The target is an SMI1/KNR4 family protein from Bacteroidota. Its binding site is a largely helical surface, with aromatic and aliphatic side chains set among polar and charged ones.

Target sequence: MKSKKQPEDFYEVEITPEYLKVCHPFNPDEQIAWQEIEEIKLVNTDEGPFLPDVWMLLSGNGKACLIPQGSKGWNNVYEIVSKYEGFNFENVIKSALCTDNQIFDVWRKQ

The starting design, a 65-residue minibinder: SFDYLQELGRSLIERQRRLARETGDEELARTYESLATSLEKYVNEGSAAGMKKMLRESLAVLEAN

Modelled complex:
Amino acid sequence: MKSKKQPEDFYEVEITPEYLKVCHPFNPDEQIAWQEIEEIKLVNTDEGPFLPDVWMLLSGNGKACLIPQGSKGWNNVYEIVSKYEGFNFENVIKSALCTDNQIFDVWRKQ
Amino acid sequence: SFDYLQELGRSLIERQRRLARETGDEELARTYESLATSLEKYVNEGSAAGMKKMLRESLAVLEAN
């Protein structure tokens, strides 16, 4: 009745100096080393109020981690990657203003 | 979603104040300071409409410079 978990609350994010790991009870674990990350994107979805509508996708070397906005680990990962050279803060703003399904490129390894 | 806009707003405030300190263009520095001050007000008030307005205005300035 009172305390209701949101879909993003089931995500657990582990951050170490070597890797990022994302766990969810119903999904296989996702893990990527920081040095393996080649691209970071924001993925906006229009799936209604019961699903997260912005996701951070970190990918490279055939691996990927997908973190929904509002999960406990989102802010910690954002703080790390937003300091990368070439990080596109303008596209983060555009994602925050967008109400449609759309993908925004925010960083690419040079 | 609800808290995301405030978190992004705080991040943008910090970036704008840094840009104001780093630019050699006095007029642009004053613009960044004014944007940051206005955004801070709406973040503190929790005004989603005000924050979105300031995000749009900030984006226009960032893209122009």

The binder's helix 1 lies against target residues including Gln69, Trp74, Asn75, Phe89 and Ala96. Its helix 3 covers the target's Glu90, Lys94 and Leu97, and both helices meet the target's Ile93. Each candidate adds mutations to the best binder so far, called the reference, and is compared with it. The structures are computed, and every reported effect on binding is a computational prediction, not an experimental measurement.

## Candidate 1

With K52R, R56Q and L59N, the design ranks worse than the start. In the reference, binder Lys52 and Arg56 rest against target Leu97, while Leu59 fits among target Glu90, Ile93 and Lys94. Polar asparagine is probably a poor substitute for that leucine, but the candidate has no reliable modelled pose in which to check.

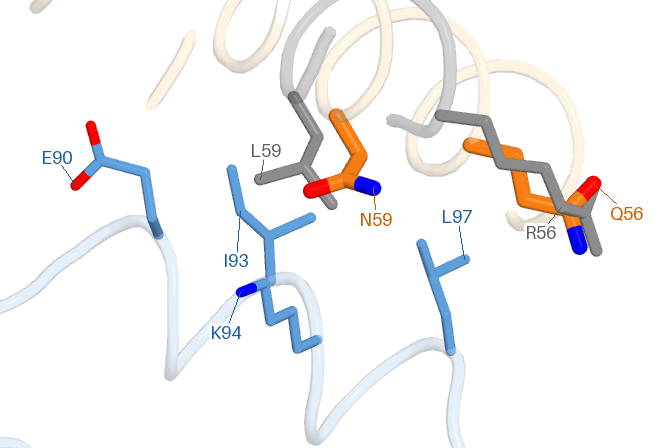
L59N and R56Q overlaid on the reference pose near target Glu90, Ile93, Lys94 and Leu97, with old side chains gray, new ones orange and target residues blue. Each close-up shows one of several predicted models, with close polar atoms joined by dashes; the discussion ignores those that don't recur across predictions.

## Candidate 2

L8W, L12M and K52M are together disfavored by the calculation. Both original leucines touch target Phe89, Leu12 also reaches Ile93, and Lys52 meets target Leu97. Tryptophan may be too bulky at position 8, although the binder's placement is too uncertain to show it.

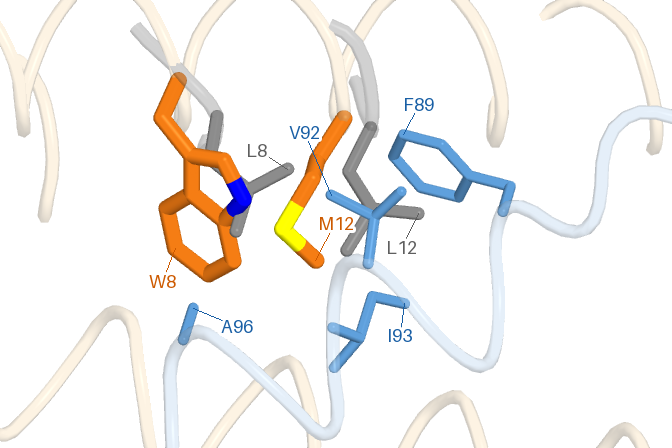
L8W and L12M on the reference pose, beside target Phe89, Val92, Ile93 and Ala96.

## Candidate 3

Pairing Y4L with L59G is predicted to diminish binding. One mutation removes a ring that lies against target Gln69, Trp74 and Ala96; the other deletes the side chain facing target Ile93 and its neighbors. Glycine also tends to destabilize helices. No dependable pose emerges, and either loss could be responsible.

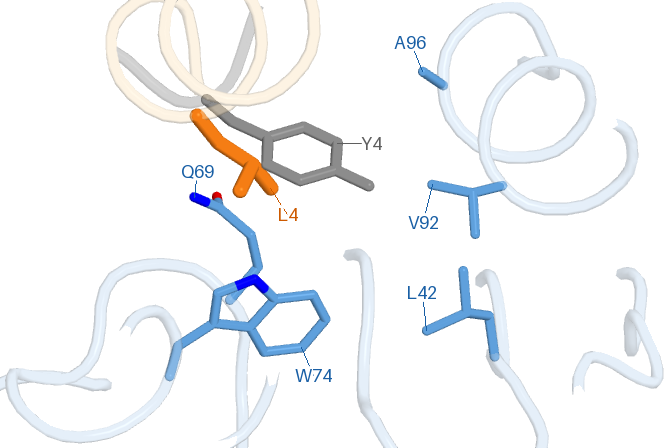
Y4L on the reference pose, among target Gln69, Trp74, Val92 and Ala96.

## Candidate 4

With D3E, L12I and R15H, the design ranks far better. Binder Ile12 keeps leucine's contacts with target Phe89 and Ile93, and His15 replaces arginine against Phe89. Glu3 only grazes target Gln69, whereas Asp3 has no steady partner.

Nearby, binder Tyr4 leaves target Trp74 for Val54 and a hydrogen bond to Ser95, while binder Leu8 trades target Phe89 for Val92. The new side chains may let helix 1 sit more snugly, though none can be credited alone. All three carry forward into the new reference.

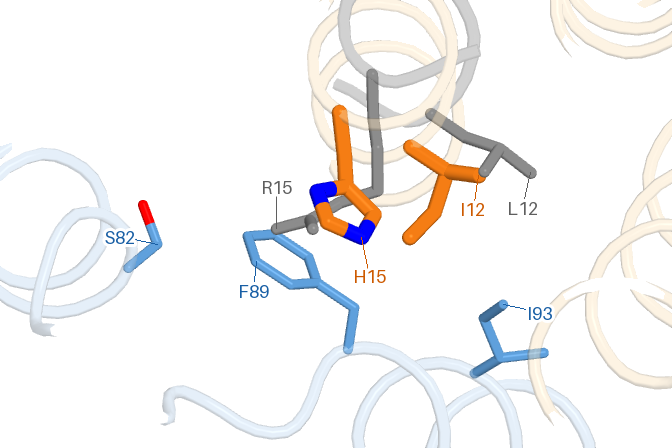
L12I and R15H beside target Ser82, Phe89 and Ile93.

## Candidate 5

The combination of Y4M, L8A and E63W is strongly disfavored. It gives up the tyrosine bonded to target Ser95, shortens the leucine lying on target Val92 and Ala96, and removes the glutamate salt-bridged to target Lys94. Disturbing both helices plausibly accounts for the result, but the new contacts cannot be modelled with confidence.

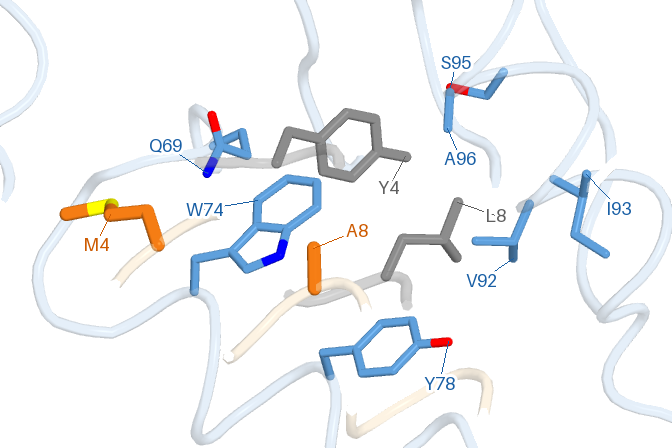
Y4M and L8A on the reference pose, near target Gln69, Val92, Ser95 and Ala96.

## Candidate 6

E7L plus I12Y ranks far worse. Leu7 touches target Asn75 and Tyr78 but cannot reproduce glutamate's hydrogen bond to Gln69. Tyr12 still meets target Phe89 and Ile93, yet binder Tyr4 loses its bond to Ser95 and binder Leu59 parts from Lys94. A large ring at position 12 may unsettle the fit at a distance.

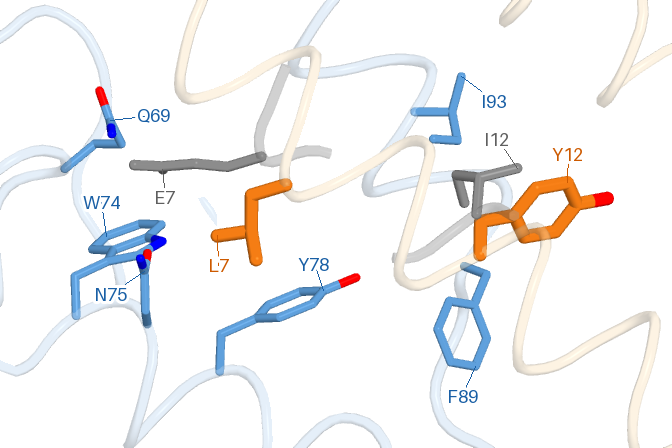
E7L and I12Y with target Gln69, Asn75, Tyr78, Phe89 and Ile93.

## Candidate 7

E7D, L55Y and L59F are predicted to diminish binding greatly. The shorter Asp7 bonds to the backbone of target Gly70 instead of to Gln69. Unlike the leucines they replace, neither new ring reaches target Ile93. The binder shifts, and its Tyr4 loses target Ser95 and Ala96, suggesting that these side chains do not fit the original arrangement.

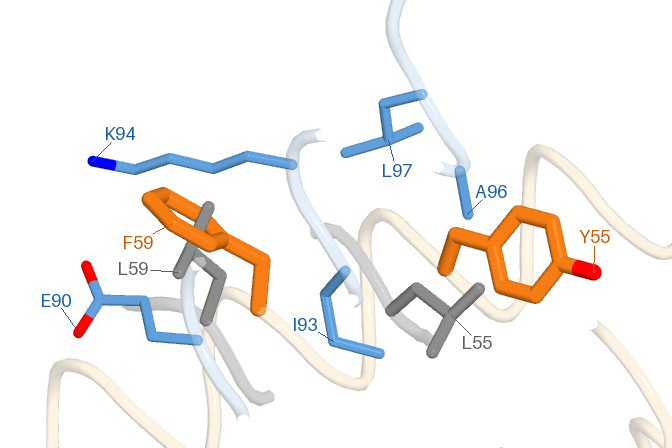
L59F and L55Y near target Glu90, Ile93, Lys94, Ala96 and Leu97.

## Candidate 8

The candidate carrying Y4I and E14Q ranks far worse. In a shifted pose, Ile4 retains target Gln69 but loses tyrosine's contacts with Val54, Ser95 and Ala96. Gln14 removes a negative charge close to target Glu79, which should ease repulsion; any such gain seems outweighed, perhaps by the loss of the ring.

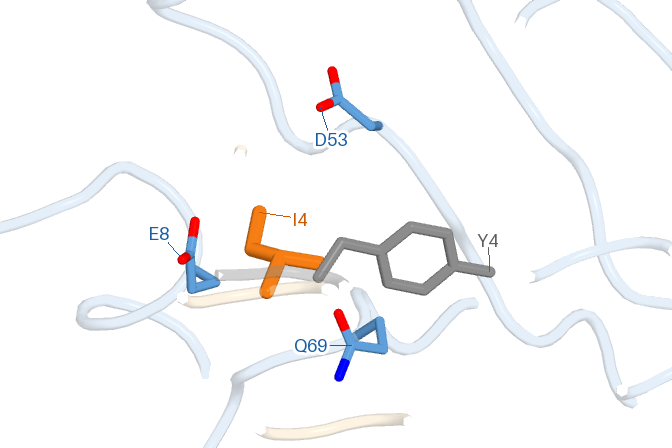
Y4I near target Asp53 and Gln69, with the reference binder overlaid on the new pose.

## Candidate 9

Y4F and E7Q are together favored by the calculation. Lacking a hydroxyl, Phe4 gives up the bond to target Ser95 and settles among Gln69, Trp74, Tyr78 and Val92, largely hydrophobic surroundings that suit a plain ring. Gln7 exchanges glutamate's bond to target Gln69 for one to the Asn75 backbone and also touches Tyr78. Binder Ser1 now makes a backbone hydrogen bond to target Gln69. These gains appear to outweigh the losses, and this candidate becomes the reference.

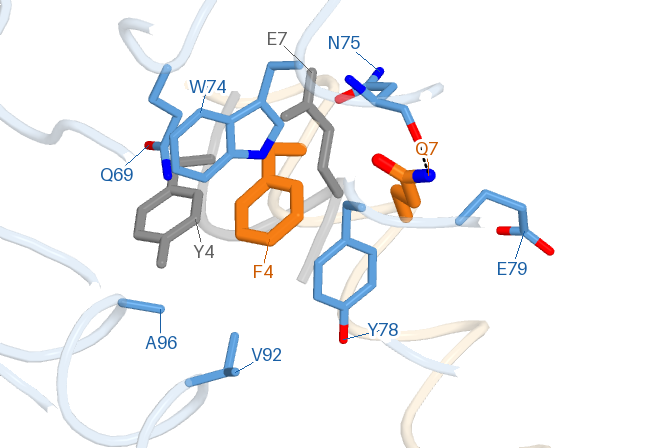
Y4F and E7Q among target Gln69, Trp74, Asn75, Tyr78 and Val92.

## Candidate 10

Introducing F4A, H15L and L55Y is predicted to diminish binding sharply. Alanine cannot fill the space phenylalanine occupies beside target Trp74 and Tyr78. The other mutations replace the histidine on target Phe89 and enlarge the residue on Ile93. Without a trustworthy pose, the missing ring at position 4 is only a likely contributor.

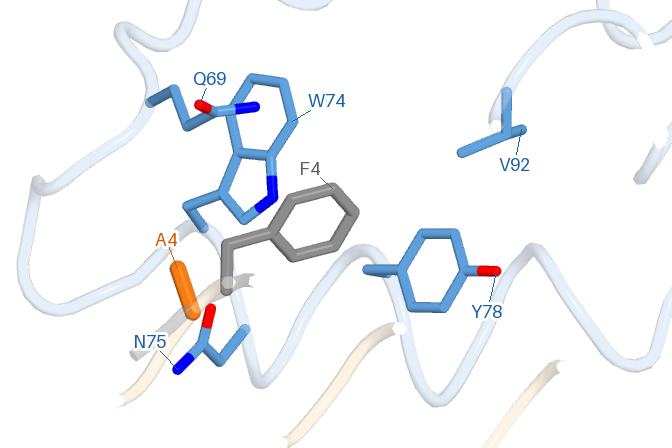
F4A on the reference pose, surrounded by target Gln69, Trp74, Tyr78 and Val92.

## Candidate 11

With E3Y and Q7Y, the design ranks far worse. Position 3 goes from brushing target Asn75 to having no steady contact. Tyr7 preserves glutamine's interactions with target Asn75 and Tyr78, but binder Phe4 loses Tyr78 and Val92, and binder Ser1 loses its bond to Gln69. The tyrosine at position 7 may crowd Phe4, one helical turn away.

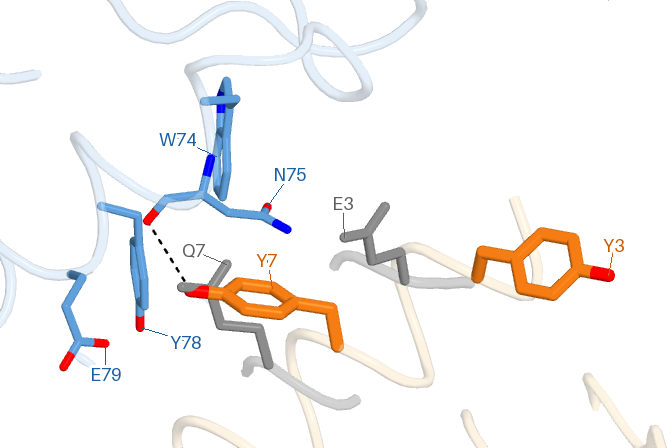
Q7Y and E3Y near target Trp74, Asn75, Tyr78 and Glu79.

## Candidate 12

H15M, K52W and R56T are heavily disfavored as a set. Met15 stays on target Phe89, and Trp52 adds target Ala96 to lysine's contact with Leu97. The short Thr56, however, hardly reaches Leu97, and binder Phe4 loses target Val92. Arginine's long hydrocarbon stem may provide useful cover for Leu97.

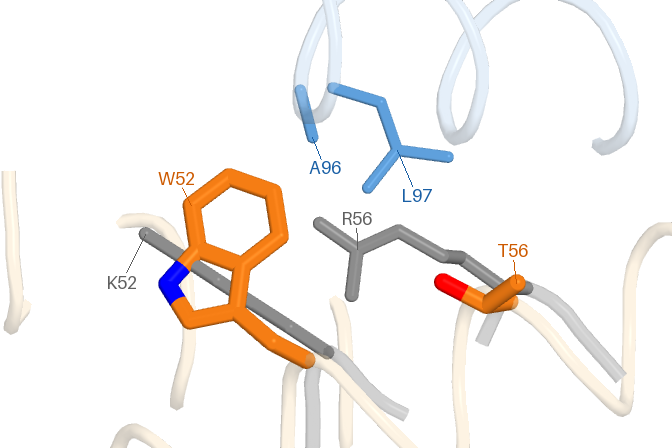
K52W and R56T beside target Ala96 and Leu97.

## Candidate 13

Combining S1N with E63Y gives a design that ranks far worse. Asn1 touches target Gln69 without serine's backbone hydrogen bond. Tyr63 merely skims target Glu90, whereas glutamate forms a salt bridge with Lys94. That bridge may be worth more than relief from the like charge of Glu90, though the mutations are not tested separately.

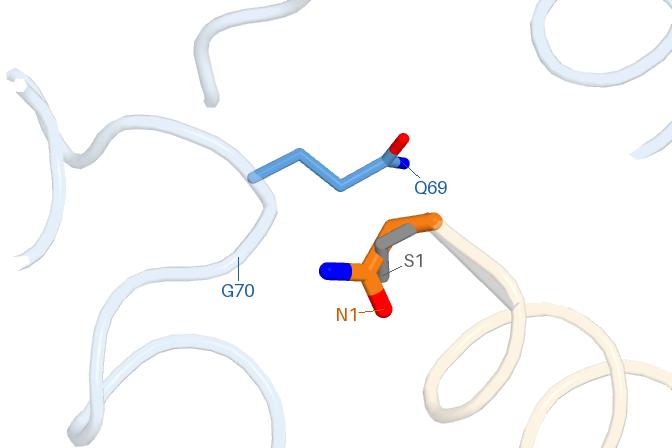
S1N next to target Gln69 and Gly70.

## Candidate 14

L8K, R56Y and E63P are predicted to diminish binding greatly. Lysine brings a charge to where leucine meets hydrophobic target Val92, and tyrosine replaces the arginine on Leu97. Proline forfeits the salt bridge to target Lys94 and can disrupt a helix. These remain chemical inferences, since the candidate cannot be placed reliably.

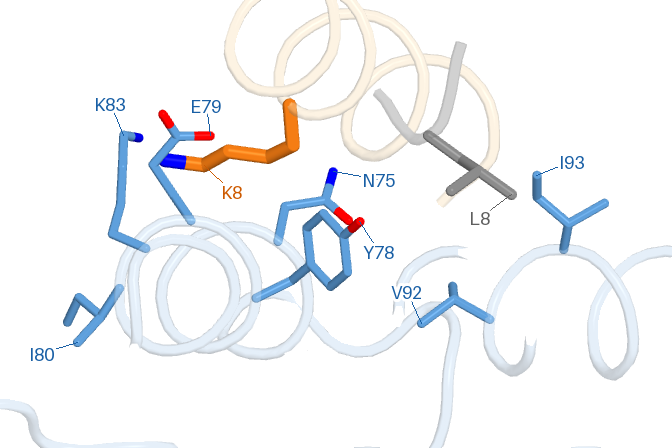
L8K on the reference pose, near target Tyr78, Lys83, Val92 and Ile93.

## Candidate 15

The pair L55F and R56I is strongly disfavored by the calculation. Phe55 keeps leucine's contact with target Ile93 and adds Leu97, while Ile56 touches Leu97 as arginine does. The contacts do not explain so large a drop.

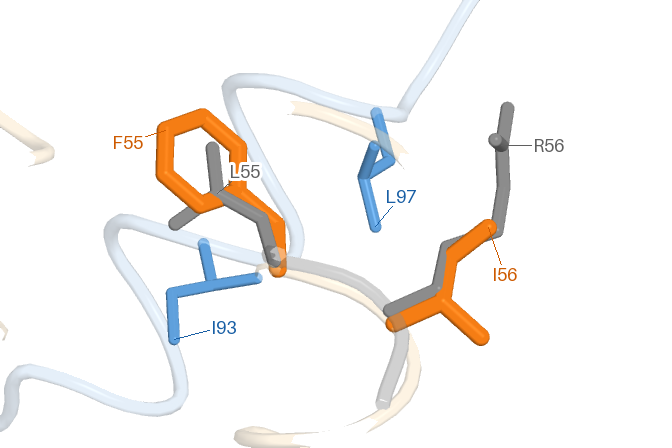
L55F and R56I against target Ile93 and Leu97.

## Candidate 16

E3S with I12M ranks worse. Ser3, like glutamate, scarcely meets target Asn75. Met12 retains target Phe89 and Ile93, and binder Leu8 even gains Ile93, so no lost contact accounts for the outcome. Flexible methionine may simply fit less firmly than branched isoleucine.

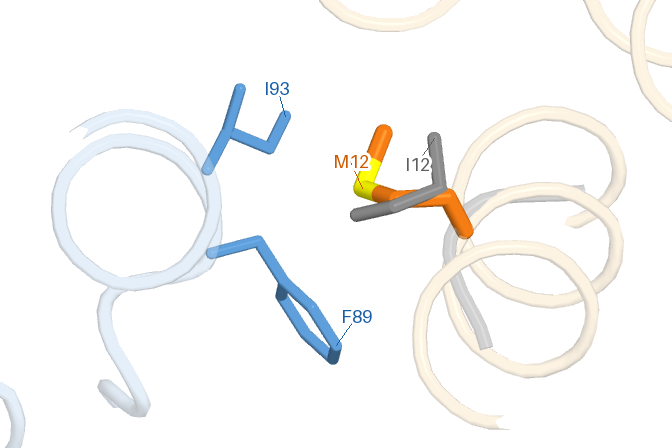
I12M beside target Phe89 and Ile93.

## Candidate 17

With Q7Y, H15W and L62Y, binding is predicted to diminish sharply. Each larger residue keeps its predecessor's target partners: Asn75 and Tyr78 for Tyr7, Phe89 for Trp15, and Glu90 for Tyr62, which adds Ile93. Yet binder Phe4 and Ser1 suffer the same losses as in candidate 11. The repetition suggests that Tyr7 and Phe4 are awkward neighbors.

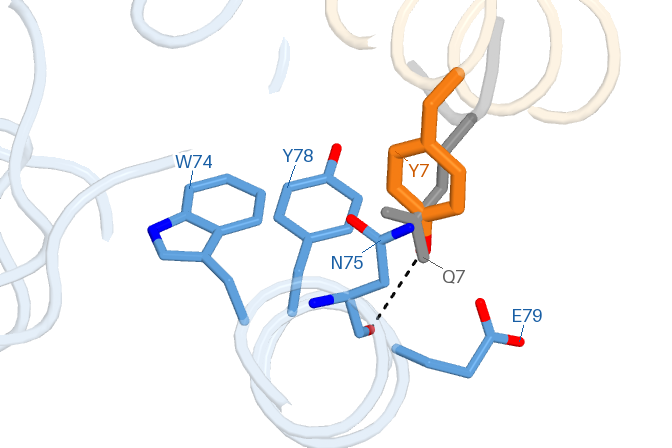
Q7Y among target Trp74, Asn75, Tyr78 and Glu79.

## Candidate 18

F4Y, Q7F and L8V are together predicted to boost binding. Tyr4 leaves target Tyr78 and Val92, keeps Gln69 and Trp74, and regains Val54, Ala96 and the hydrogen bond to Ser95. Phe7 lacks glutamine's hydrogen bond but lies against target Trp74, Asn75 and Tyr78. Val8 holds target Val92 and adds Ala96, while binder Ser1 moves its backbone bond from target Gln69 to Asp53.

With Tyr4 turned toward Ser95 and a smaller residue at position 8, there may now be room for a ring at position 7. All three mutations are kept.

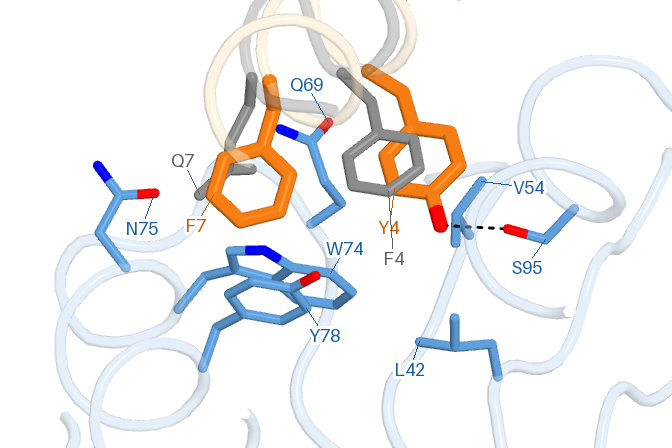
F4Y and Q7F near target Val54, Trp74, Asn75, Tyr78 and Ser95, with the previous reference overlaid on the new pose.

## The resulting design

Candidate 18 is the best overall and ranks far better than the start. It differs from the start by D3E, E7F, L8V, L12I and R15H, and its interface is predicted with confidence.

Final sequence: SFEYLQFVGRSIIEHQRRLARETGDEELARTYESLATSLEKYVNEGSAAGMKKMLRESLAVLEAN

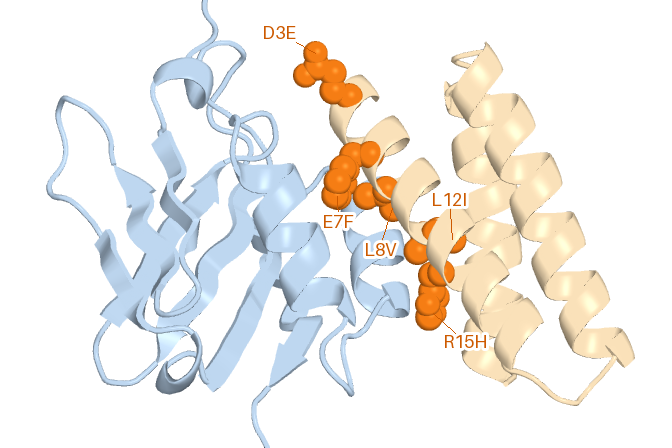
The whole final complex, with the target pale blue, the binder pale orange and side chains that differ from the start as orange spheres.

## What the target wants

On helix 1, the predictions favor an aromatic residue at position 4, chosen together with position 7. The best combination has Tyr4 bonding to target Ser95 and Phe7 against target Trp74 and Tyr78. Compact hydrophobic residues follow, Val8 on target Val92 and Ala96 and Ile12 on Phe89 and Ile93. Binder Ser11 bonds to target Tyr78, and His15 also rests on Phe89.

On helix 3, they favor the starting residues: leucines at 55, 59 and 62 across target Ile93 and Glu90, long Lys52 and Arg56 side chains over target Leu97, and an acidic Glu63 opposite target Lys94.

Because the mutations come in groups, the cautions are inferences. The predictions argue against removing the ring at position 4, pairing Tyr7 with Phe4, placing bulk or charge at 8, enlarging 12, putting glycine or a polar residue at 59, and adding aromatic rings along the contact face of helix 3.